The starting design is a 115-residue nanobody, modelled against protein gp9 from Lysinibacillus. Every complex described here is a computer model, and every binding outcome is a prediction rather than a measurement.

The target sequence is MVKPIPLHLLIHTVVYHEYDPNSPFQDFYKAPVSIEFVRMEPSNKLITNSNGESVTSKATLFVDATFSNPIPSFIEKSKIVFEGKEYYVHVIDTLYTMINTPHHWELIL

The nanobody starts as EVQLVESGGGLVQTGDSLRLSCAASGSTDGIALMAWFRQAPGKQRELVARVDDELIPLYADFAKVRFTISRDTAKQTVYLQMSSLRPEDTAVYYCAVEIDDEMYWGQGTQVTVSS

Here is the predicted structure of the unmutated complex.
Amino acid sequence: MVKPIPLHLLIHTVVYHEYDPNSPFQDFYKAPVSIEFVRMEPSNKLITNSNGESVTSKATLFVDATFSNPIPSFIEKSKIVFEGKEYYVHVIDTLYTMINTPHHWELIL
Amino acid sequence: EVQLVESGGGLVQTGDSLRLSCAASGSTDGIALMAWFRQAPGKQRELVARVDDELIPLYADFAKVRFTISRDTAKQTVYLQMSSLRPEDTAVYYCAVEIDDEMYWGQGTQVTVSS
Repeated sequence: MVKPIPLHLLIHTVVYHEYDPNSPFQDFYKAPVSIEFVRMEPSNKLITNSNGESVTSKATLFVDATFSNPIPSFIEKSKIVFEGKEYYVHVIDTLYTMINTPHHWELIL
Repeated sequence: EVQLVESGGGLVQTGDSLRLSCAASGSTDGIALMAWFRQAPGKQRELVARVDDELIPLYADFAKVRFTISRDTAKQTVYLQMSSLRPEDTAVYYCAVEIDDEMYWGQGTQVTVSS
């Protein structure tokens, strides 16, 4: 039995800009989406991204399959805006329930 | 085990107000928060508002202006005051509580807003 992230922890809203290298706009992003009831945690960890590059993580964004809304298909290089600061998605970890459905996502920013 | 009883739903017209109530009984020690969710036909259940044990509310953006959540800790009851109702607010409204990081749900009360 896998429980959702406790609701009391999901107190944040972020704005997600999906990366689109073929966008007709110069900023390479699709129209923004506000994702409500998520959790931003500060971080200062050295990680290796999907290109094999070492980056220092600035935060981890937790998105819960039960409580967070809406939940887009997350894409690396996408932009997250929180409290006027911009973050860029380096790694997307999908964590699954026991029946192979998403339980939550951790976006390493 | 906790039991949740919702009341106050019904059929109303656009622009009307409704007040939903939900009383928690049974094993009510340790309620960290009380919340209202709603589910419209064919849509995913969505959080409307929640209020913690320090009476601090948090609202979905669609609810911030027109809805007010409140909690009476002595009665272990949560309320949702809904104003300026629109047909888009038509849904089953569910009460929920969080105890020991688990959610417990009521059976829901129907709110229908006619044009």

Residues are numbered sequentially along each chain, not by an antibody scheme. The nanobody sits with Leu33 (CDR1), Leu58 (CDR2), Met103 (CDR3) and framework residues Phe37, Leu47 and Ala60 against a hydrophobic patch formed by the target's Leu7, Ile11, Phe37 and Phe67. Both chains happen to have a Phe37. In CDR3, Glu98 hydrogen-bonds to the target's Leu7 and His8, and Glu102 forms a salt bridge with its Lys3. Each mutant is built on the best design so far, the template, and compared with it.

Where does the Leu58Tyr, Ile99Leu mutant stand relative to the template in binding? Far behind, by prediction. Leu58 rests against the target's Ile11 and Phe37, while Ile99 in CDR3 has no lasting contact. The mutant finds no reliable binding pose, and this pair alone cannot tell us which substitution is responsible.

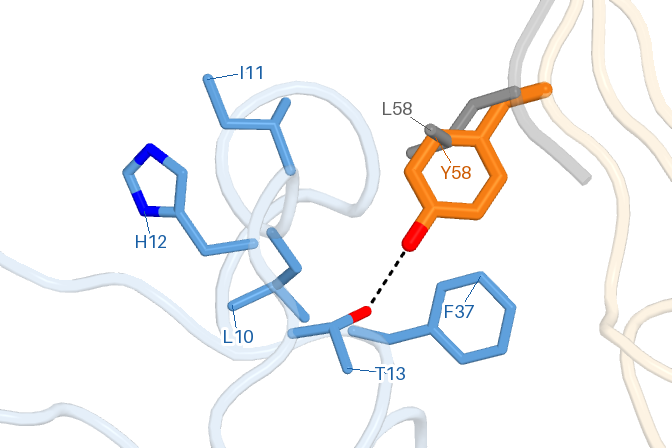
Leu58Tyr near the target's Ile11 and Phe37, with the old side chain gray, the new one orange and target residues blue. Only one of the repeated predictions is pictured each time, with dashes for its possible hydrogen bonds; the discussion ignores those that don't recur across predictions.

Is Ile99Leu on its own an improvement or a regression? Neither; it is predicted to perform on par. Both isomers stay out of steady contact with the target, and the template keeps isoleucine.

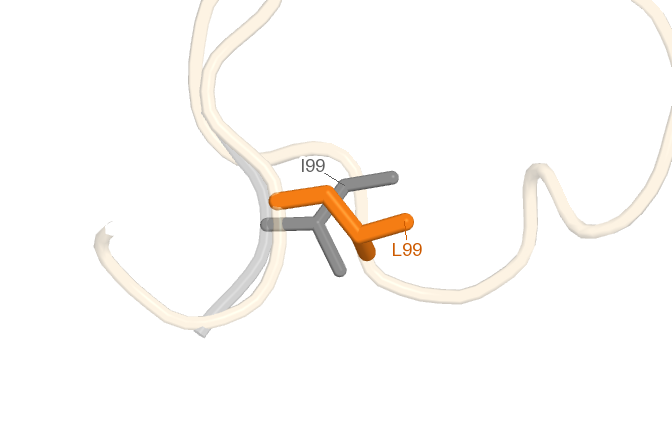
Ile99Leu, with no target residue close enough to draw.

Does Leu58Tyr alone outperform the template? No, it is predicted to fall far short, which is enough to account for the first mutant. Leucine's fit against the target's Ile11 and Phe37 gives way to a complex that cannot be modelled with confidence. The larger, rigid ring and its hydroxyl probably suit this nonpolar spot poorly.

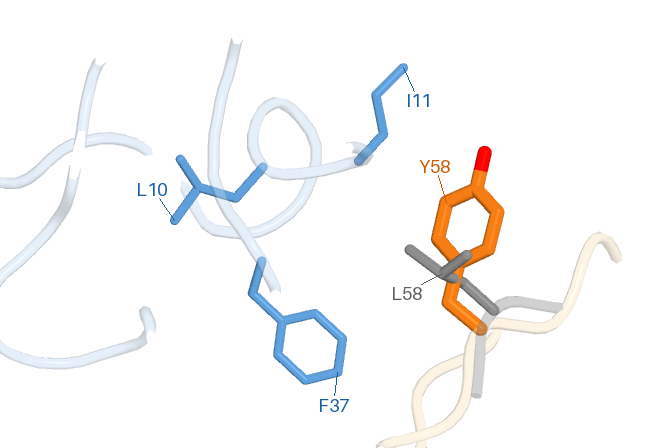
Leu58Tyr beside the target's Leu10, Ile11 and Phe37.

Is the Leu58Tyr, Glu102Gly mutant a weaker or stronger partner? Much weaker, the model suggests, and again without a dependable pose. Glycine cannot make Glu102's salt bridge to the target's Lys3, but Tyr58 is so damaging by itself that we learn little about position 102.

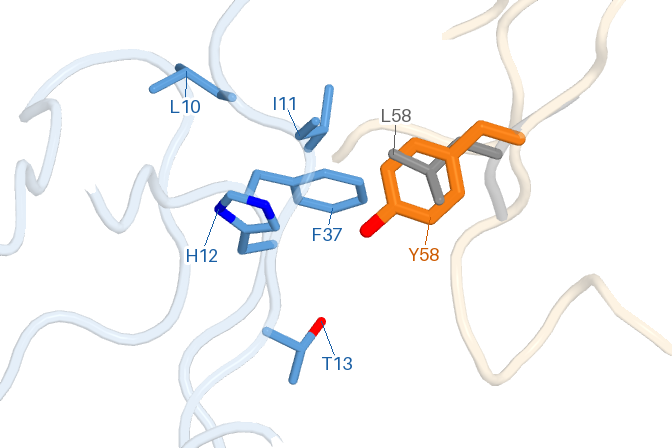
Leu58Tyr with the target's Leu10, Ile11, His12, Thr13 and Phe37.

How should Asp101Ser be ranked against the template? About level in predicted binding. This CDR3 residue leans on the target's Pro6 either way, so its charge seems dispensable in this pose. Aspartate stays.

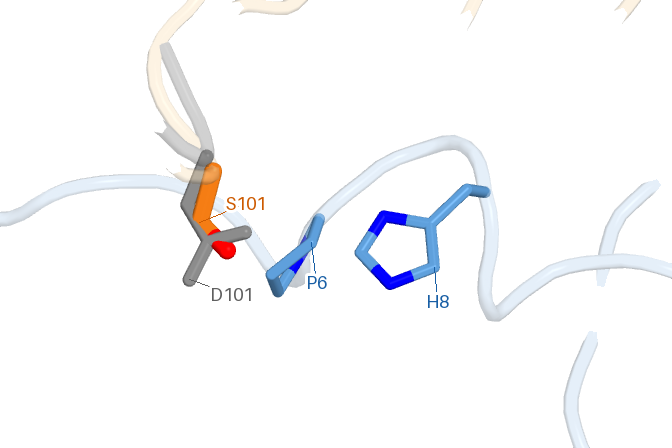
Asp101Ser near the target's Pro6 and His8.

Does pairing Leu33Gln with Tyr59Arg affect binding? It seems to: predicted binding weakens sharply, and no convincing pose remains. Leu33 lies against the target's Leu7 and His8, whereas Tyr59 in CDR2 only grazes the target's Phe37. A polar amide in place of a packed leucine is the likelier culprit, though the new arginine may contribute.

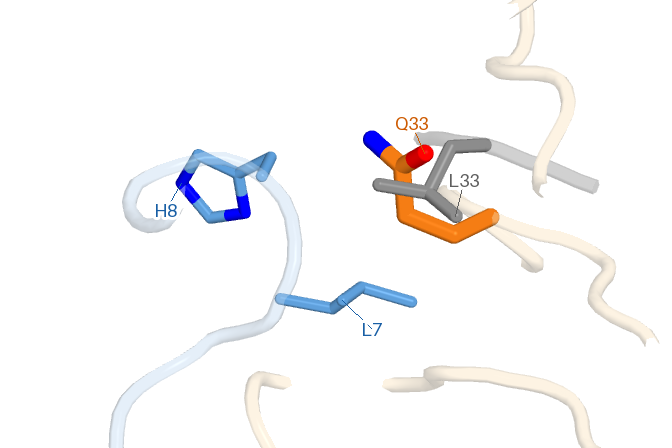
Leu33Gln next to the target's Leu7 and His8.

Where does Glu98Leu stand relative to the template? Far behind in predicted binding. Glu98 contacts the target's Pro6 and hydrogen-bonds to the backbone of Leu7 and His8, as well as to the histidine itself. A leucine side chain can make no such bonds, and the mutant has no well-defined pose, suggesting that they anchor this arrangement.

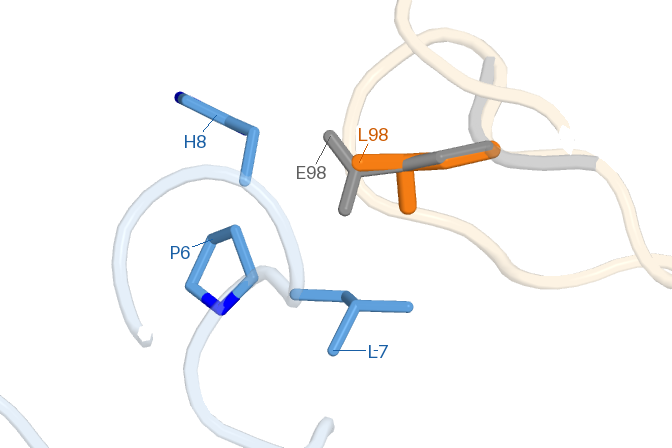
Glu98Leu laid onto the earlier design's pose, with the target's Pro6, Leu7 and His8.

Is the Ala32Glu, Arg50Ala mutant an improvement or a regression? A predicted improvement, and it becomes the template. Position 32 in CDR1 has no steady contact before or after. In CDR2, Arg50 brushes the target's His8 and Ile11, while Ala50 just reaches Leu7.

The bigger change is that the pose shifts. Leu33 trades the target's His8 for Phe67, the nanobody's Phe37 gains the target's Thr66, and framework Gln44 hydrogen-bonds to the backbone of the target's Ile71. Leu58 leaves the target's Ile11, and Glu98 loses its bond to the Leu7 backbone. Removing a long, charged arginine may let the hydrophobic faces settle differently, but neither substitution is tested alone.

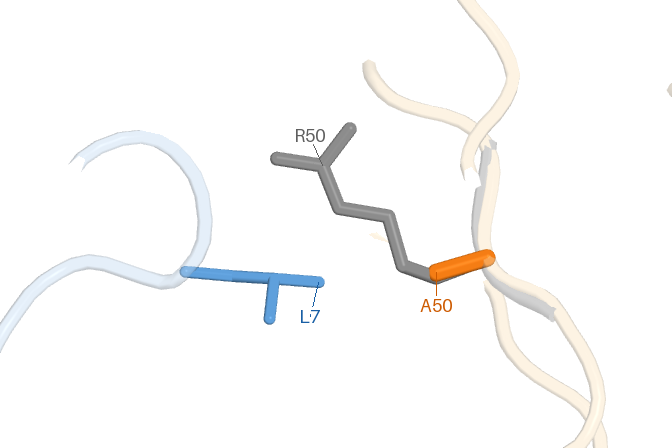
Arg50Ala near the target's Leu7, with the old binder laid onto the new pose.

Does the Leu58Ile, Glu98Lys mutant outperform this template? No, they are predicted to perform alike, so neither substitution is kept. Ile58 preserves leucine's contacts with the target's Leu7 and Phe37 and adds His8. Position 98 now only skims the target's Pro4, whichever charge it carries, which may explain why a former anchor can be replaced.

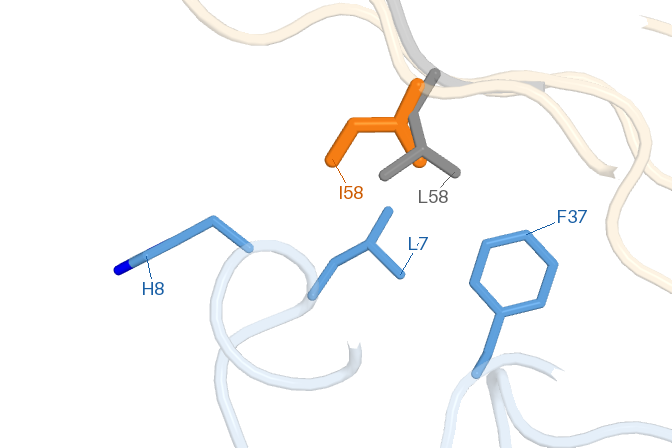
Leu58Ile among the target's Leu7, His8 and Phe37.

Is the Leu33Tyr, Asp101Ser mutant a weaker or stronger partner? Weaker, according to the prediction. Leu33 spans the target's Leu7 and Phe67, but tyrosine keeps only Leu7. Ser101 holds on to the target's Lys3 and lets go of Pro4. Serine was harmless earlier, which points toward the tyrosine, although that was in a different pose.

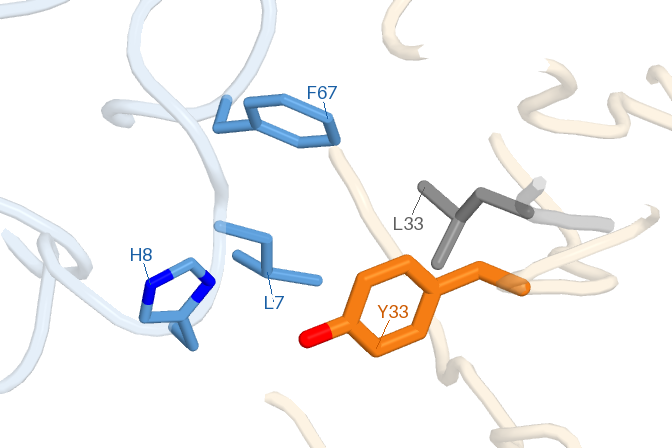
Leu33Tyr with the target's Leu7, His8 and Phe67.

How should the Leu58Ala, Ile99Leu mutant be ranked? Above the template in predicted binding, and both substitutions are carried forward. Ala58 gives up leucine's packing on the target's Leu7 and Phe37, retaining only a light touch on Leu7, and position 99 still has no steady partner. The contacts do not explain the gain. Less bulk at 58 might ease the fit, or Leu99 might help shape CDR3.

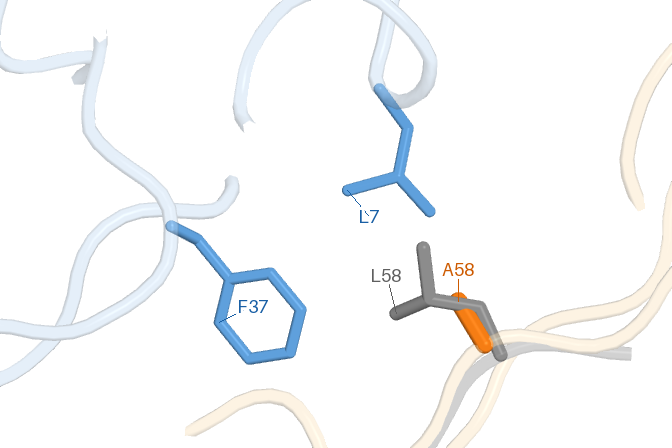
Leu58Ala beside the target's Leu7 and Phe37.

Does combining Leu33Val with Met103Leu affect binding? It seems to: computed binding drops steeply. The shorter valine loses the target's Phe67 and hardly reaches Leu7, while position 103 moves from the target's Pro4 to Thr66. Both new residues are hydrophobic, so reach and shape appear to matter too, at one site or both.

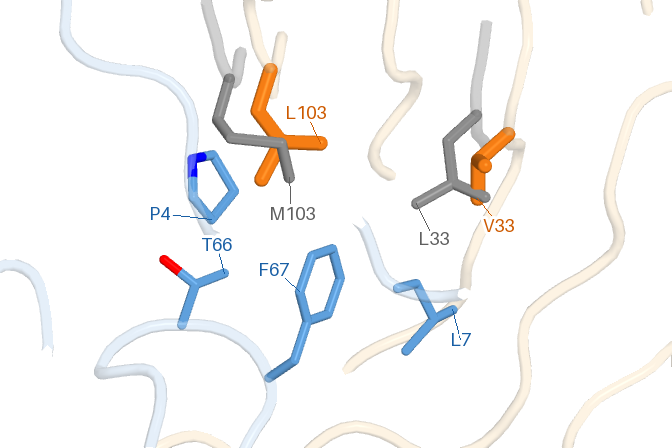
Met103Leu and Leu33Val with the target's Pro4, Leu7, Thr66 and Phe67.

Where does the Ala58Tyr, Asp101Glu mutant stand? Far behind the template, by prediction. Tyr58 makes fuller contact with the target's Leu7 than alanine does. Glu101 abandons the salt bridge that Asp101 now makes with the target's Lys3, instead meeting Met1 and hydrogen-bonding to the Val2 backbone. Tyrosine's history at 58 makes it a suspect, but the lost bridge may matter as well.

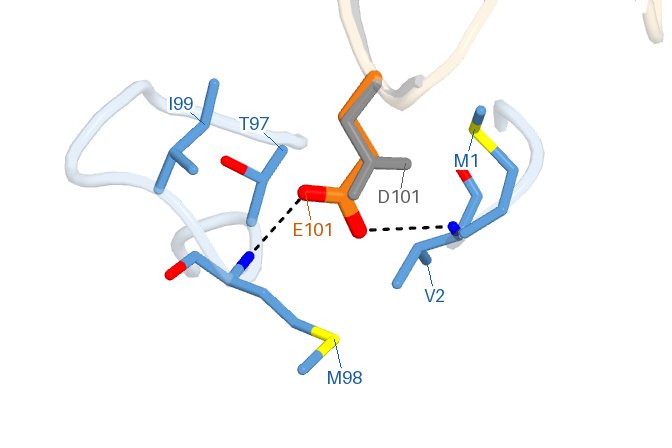
Asp101Glu near the target's Met1 and Val2, with the old binder laid onto the new pose.

Is the Leu33Asp, Tyr59Ser mutant an improvement or a regression? A large predicted regression. Asp33 loses the target's Phe67 and scarcely meets Leu7, while position 59 remains at the fringe of the target's Phe37. A short, charged side chain is probably a poor match for the two nonpolar residues that leucine covers, though Ser59 cannot be cleared.

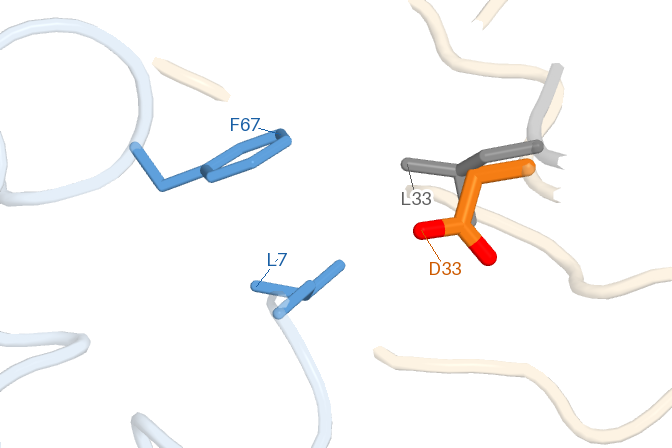
Leu33Asp near the target's Leu7 and Phe67.

Does the Tyr59Gln, Met103Thr mutant outperform the template? No, it is predicted to underperform. Gln59 grazes the target's Phe37 just as tyrosine does, but Thr103 reduces methionine's packing on the target's Pro4 to a faint contact. Threonine may simply be too short, although the two effects are not separated.

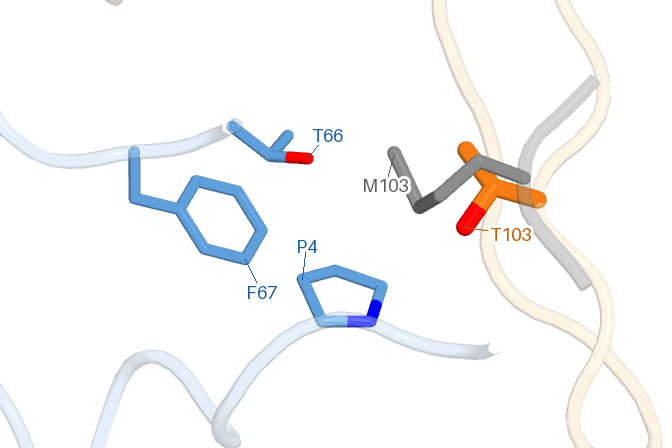
Met103Thr with the target's Pro4, Thr66 and Phe67.

Is the Glu102Gly mutant a weaker or stronger partner? Stronger, the model indicates, and it becomes the template. Glu102 no longer has its original salt bridge and merely brushes the target's Met1; glycine sits lightly by Val2 and Lys3. Around it, Glu98 gains packing on the target's Lys3 and Pro4, and Tyr104 on Met1, while Asp101 loses its contact and salt bridge with Lys3. Glycine's flexibility plausibly lets CDR3 settle against the target's N-terminus.

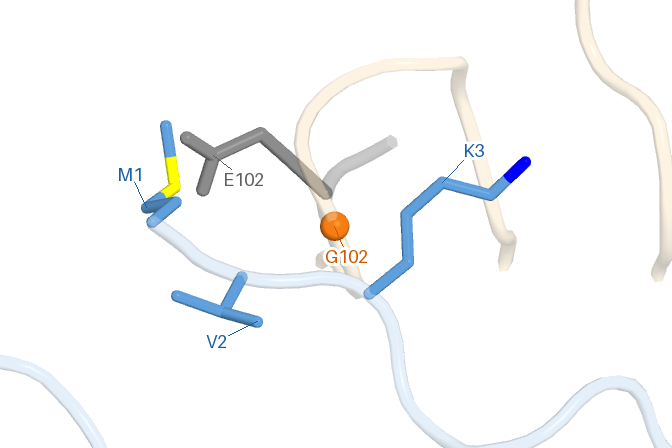
Glu102Gly beside the target's Met1, Val2 and Lys3.

How should the Glu32Gln, Leu33Tyr mutant be ranked? Below the template in predicted binding. Glu32 by now has a salt bridge to the target's Lys3, which glutamine reduces to a hydrogen bond. Glu98 picks up a bridge to that lysine but loses the target's Pro4. Tyr33 keeps the target's Leu7 and bonds to the His8 backbone, yet again gives up Phe67. The new polar contacts apparently do not repay the losses.

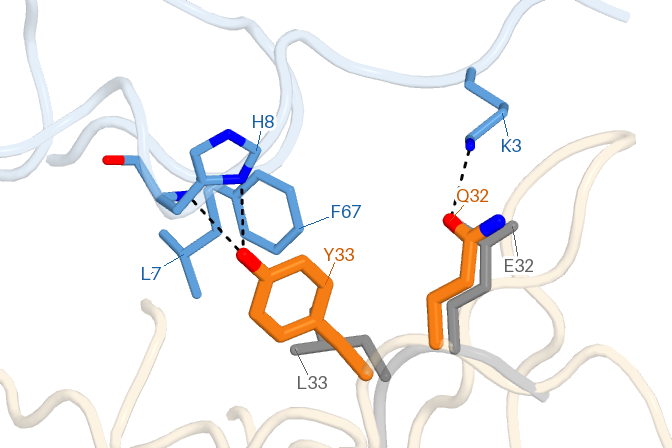
Leu33Tyr and Glu32Gln with the target's Lys3, Leu7, His8 and Phe67.

Does reverting two positions, through Leu99Ile and Gly102Glu, affect binding? It seems to: predicted binding weakens greatly. Position 99 loses its slight contact with the target's Lys3, and Glu102 returns to the edge of Met1. Glu98 comes off the target's Lys3 and Pro4, and Tyr104 off Met1, undoing the packing that arrived with glycine. The drop exceeds glycine's earlier gain, hinting that Leu99 also helps in this pose.

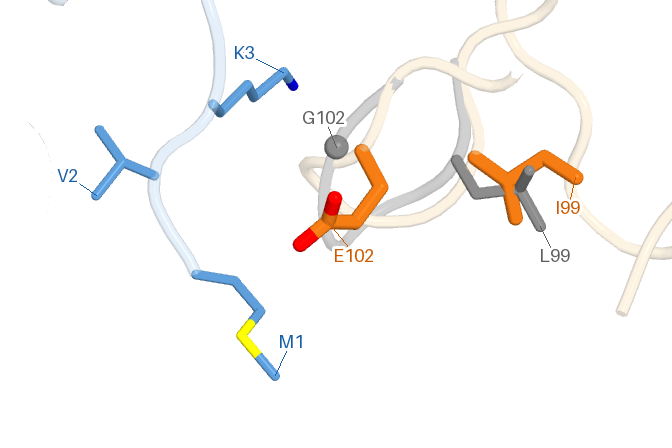
Gly102Glu and Leu99Ile near the target's Met1, Val2 and Lys3.

Where does the Leu33Lys, Tyr59Leu mutant stand relative to the template? Far behind, the prediction says. Lys33 still lies against the target's Leu7 but loses Phe67, and Glu98 slips off the target's Pro4. Leu59 stays as peripheral as tyrosine. Lysine's long carbon chain probably mimics only part of leucine's role while bringing a charge to a nonpolar patch, though Leu59 may share the blame.

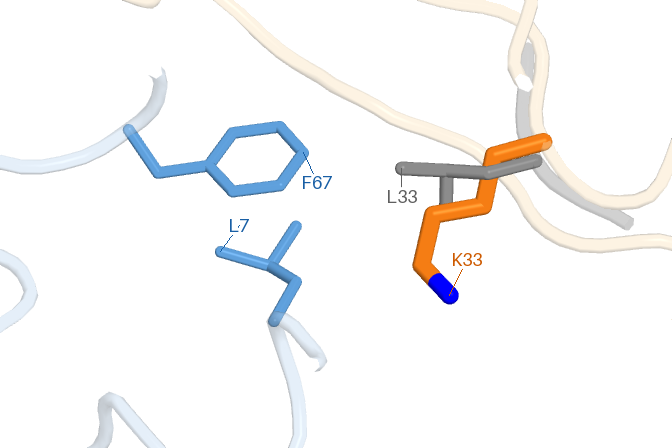
Leu33Lys next to the target's Leu7 and Phe67.

The best design overall carries Ala32Glu, Arg50Ala, Leu58Ala, Ile99Leu and Glu102Gly. It is predicted to bind far better than the starting nanobody, and its interface is modelled with confidence.

Its sequence is EVQLVESGGGLVQTGDSLRLSCAASGSTDGIELMAWFRQAPGKQRELVAAVDDELIPAYADFAKVRFTISRDTAKQTVYLQMSSLRPEDTAVYYCAVELDDGMYWGQGTQVTVSS

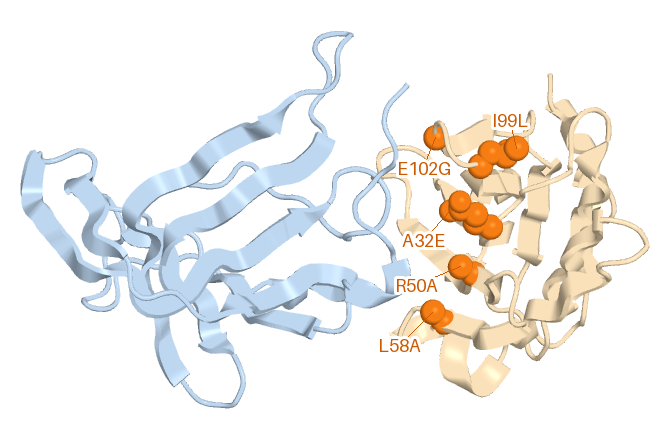
The final complex, with the target pale blue, the binder pale orange and side chains that differ from the start shown as orange spheres.

For this target, the predictions favor hydrophobic cover over its Leu7, Phe37 and Phe67, supplied by the nanobody's Leu33, Phe37, Leu47, Ala60 and Met103. Leucine looks best at 33: every replacement fares worse, always alongside a second substitution, and those modelled in the shifted pose all lose the target's Phe67. Methionine at 103 has the reach to span the target's Pro4, Thr66 and Phe67. Around the rim, the nanobody's Gln44, Glu46 and Asp61 hydrogen-bond to the target's Ile71, Asn69 and Glu36 respectively, though none is varied here.

Toward the target's N-terminus, the models favor an acidic residue at 32 facing Lys3, and a flexible glycine at 102 that appears to let Glu98 and Tyr104 pack against the target. They also favor alanine at 50 and 58 and leucine at 99, though each arrives as half of a pair. They argue against tyrosine at 58, against shorter, aromatic, polar or charged residues at 33, and against shortening Met103. Above all, judge each position in its current pose: Glu102 begins with a salt bridge, yet once the nanobody shifts, predicted binding is better without its side chain.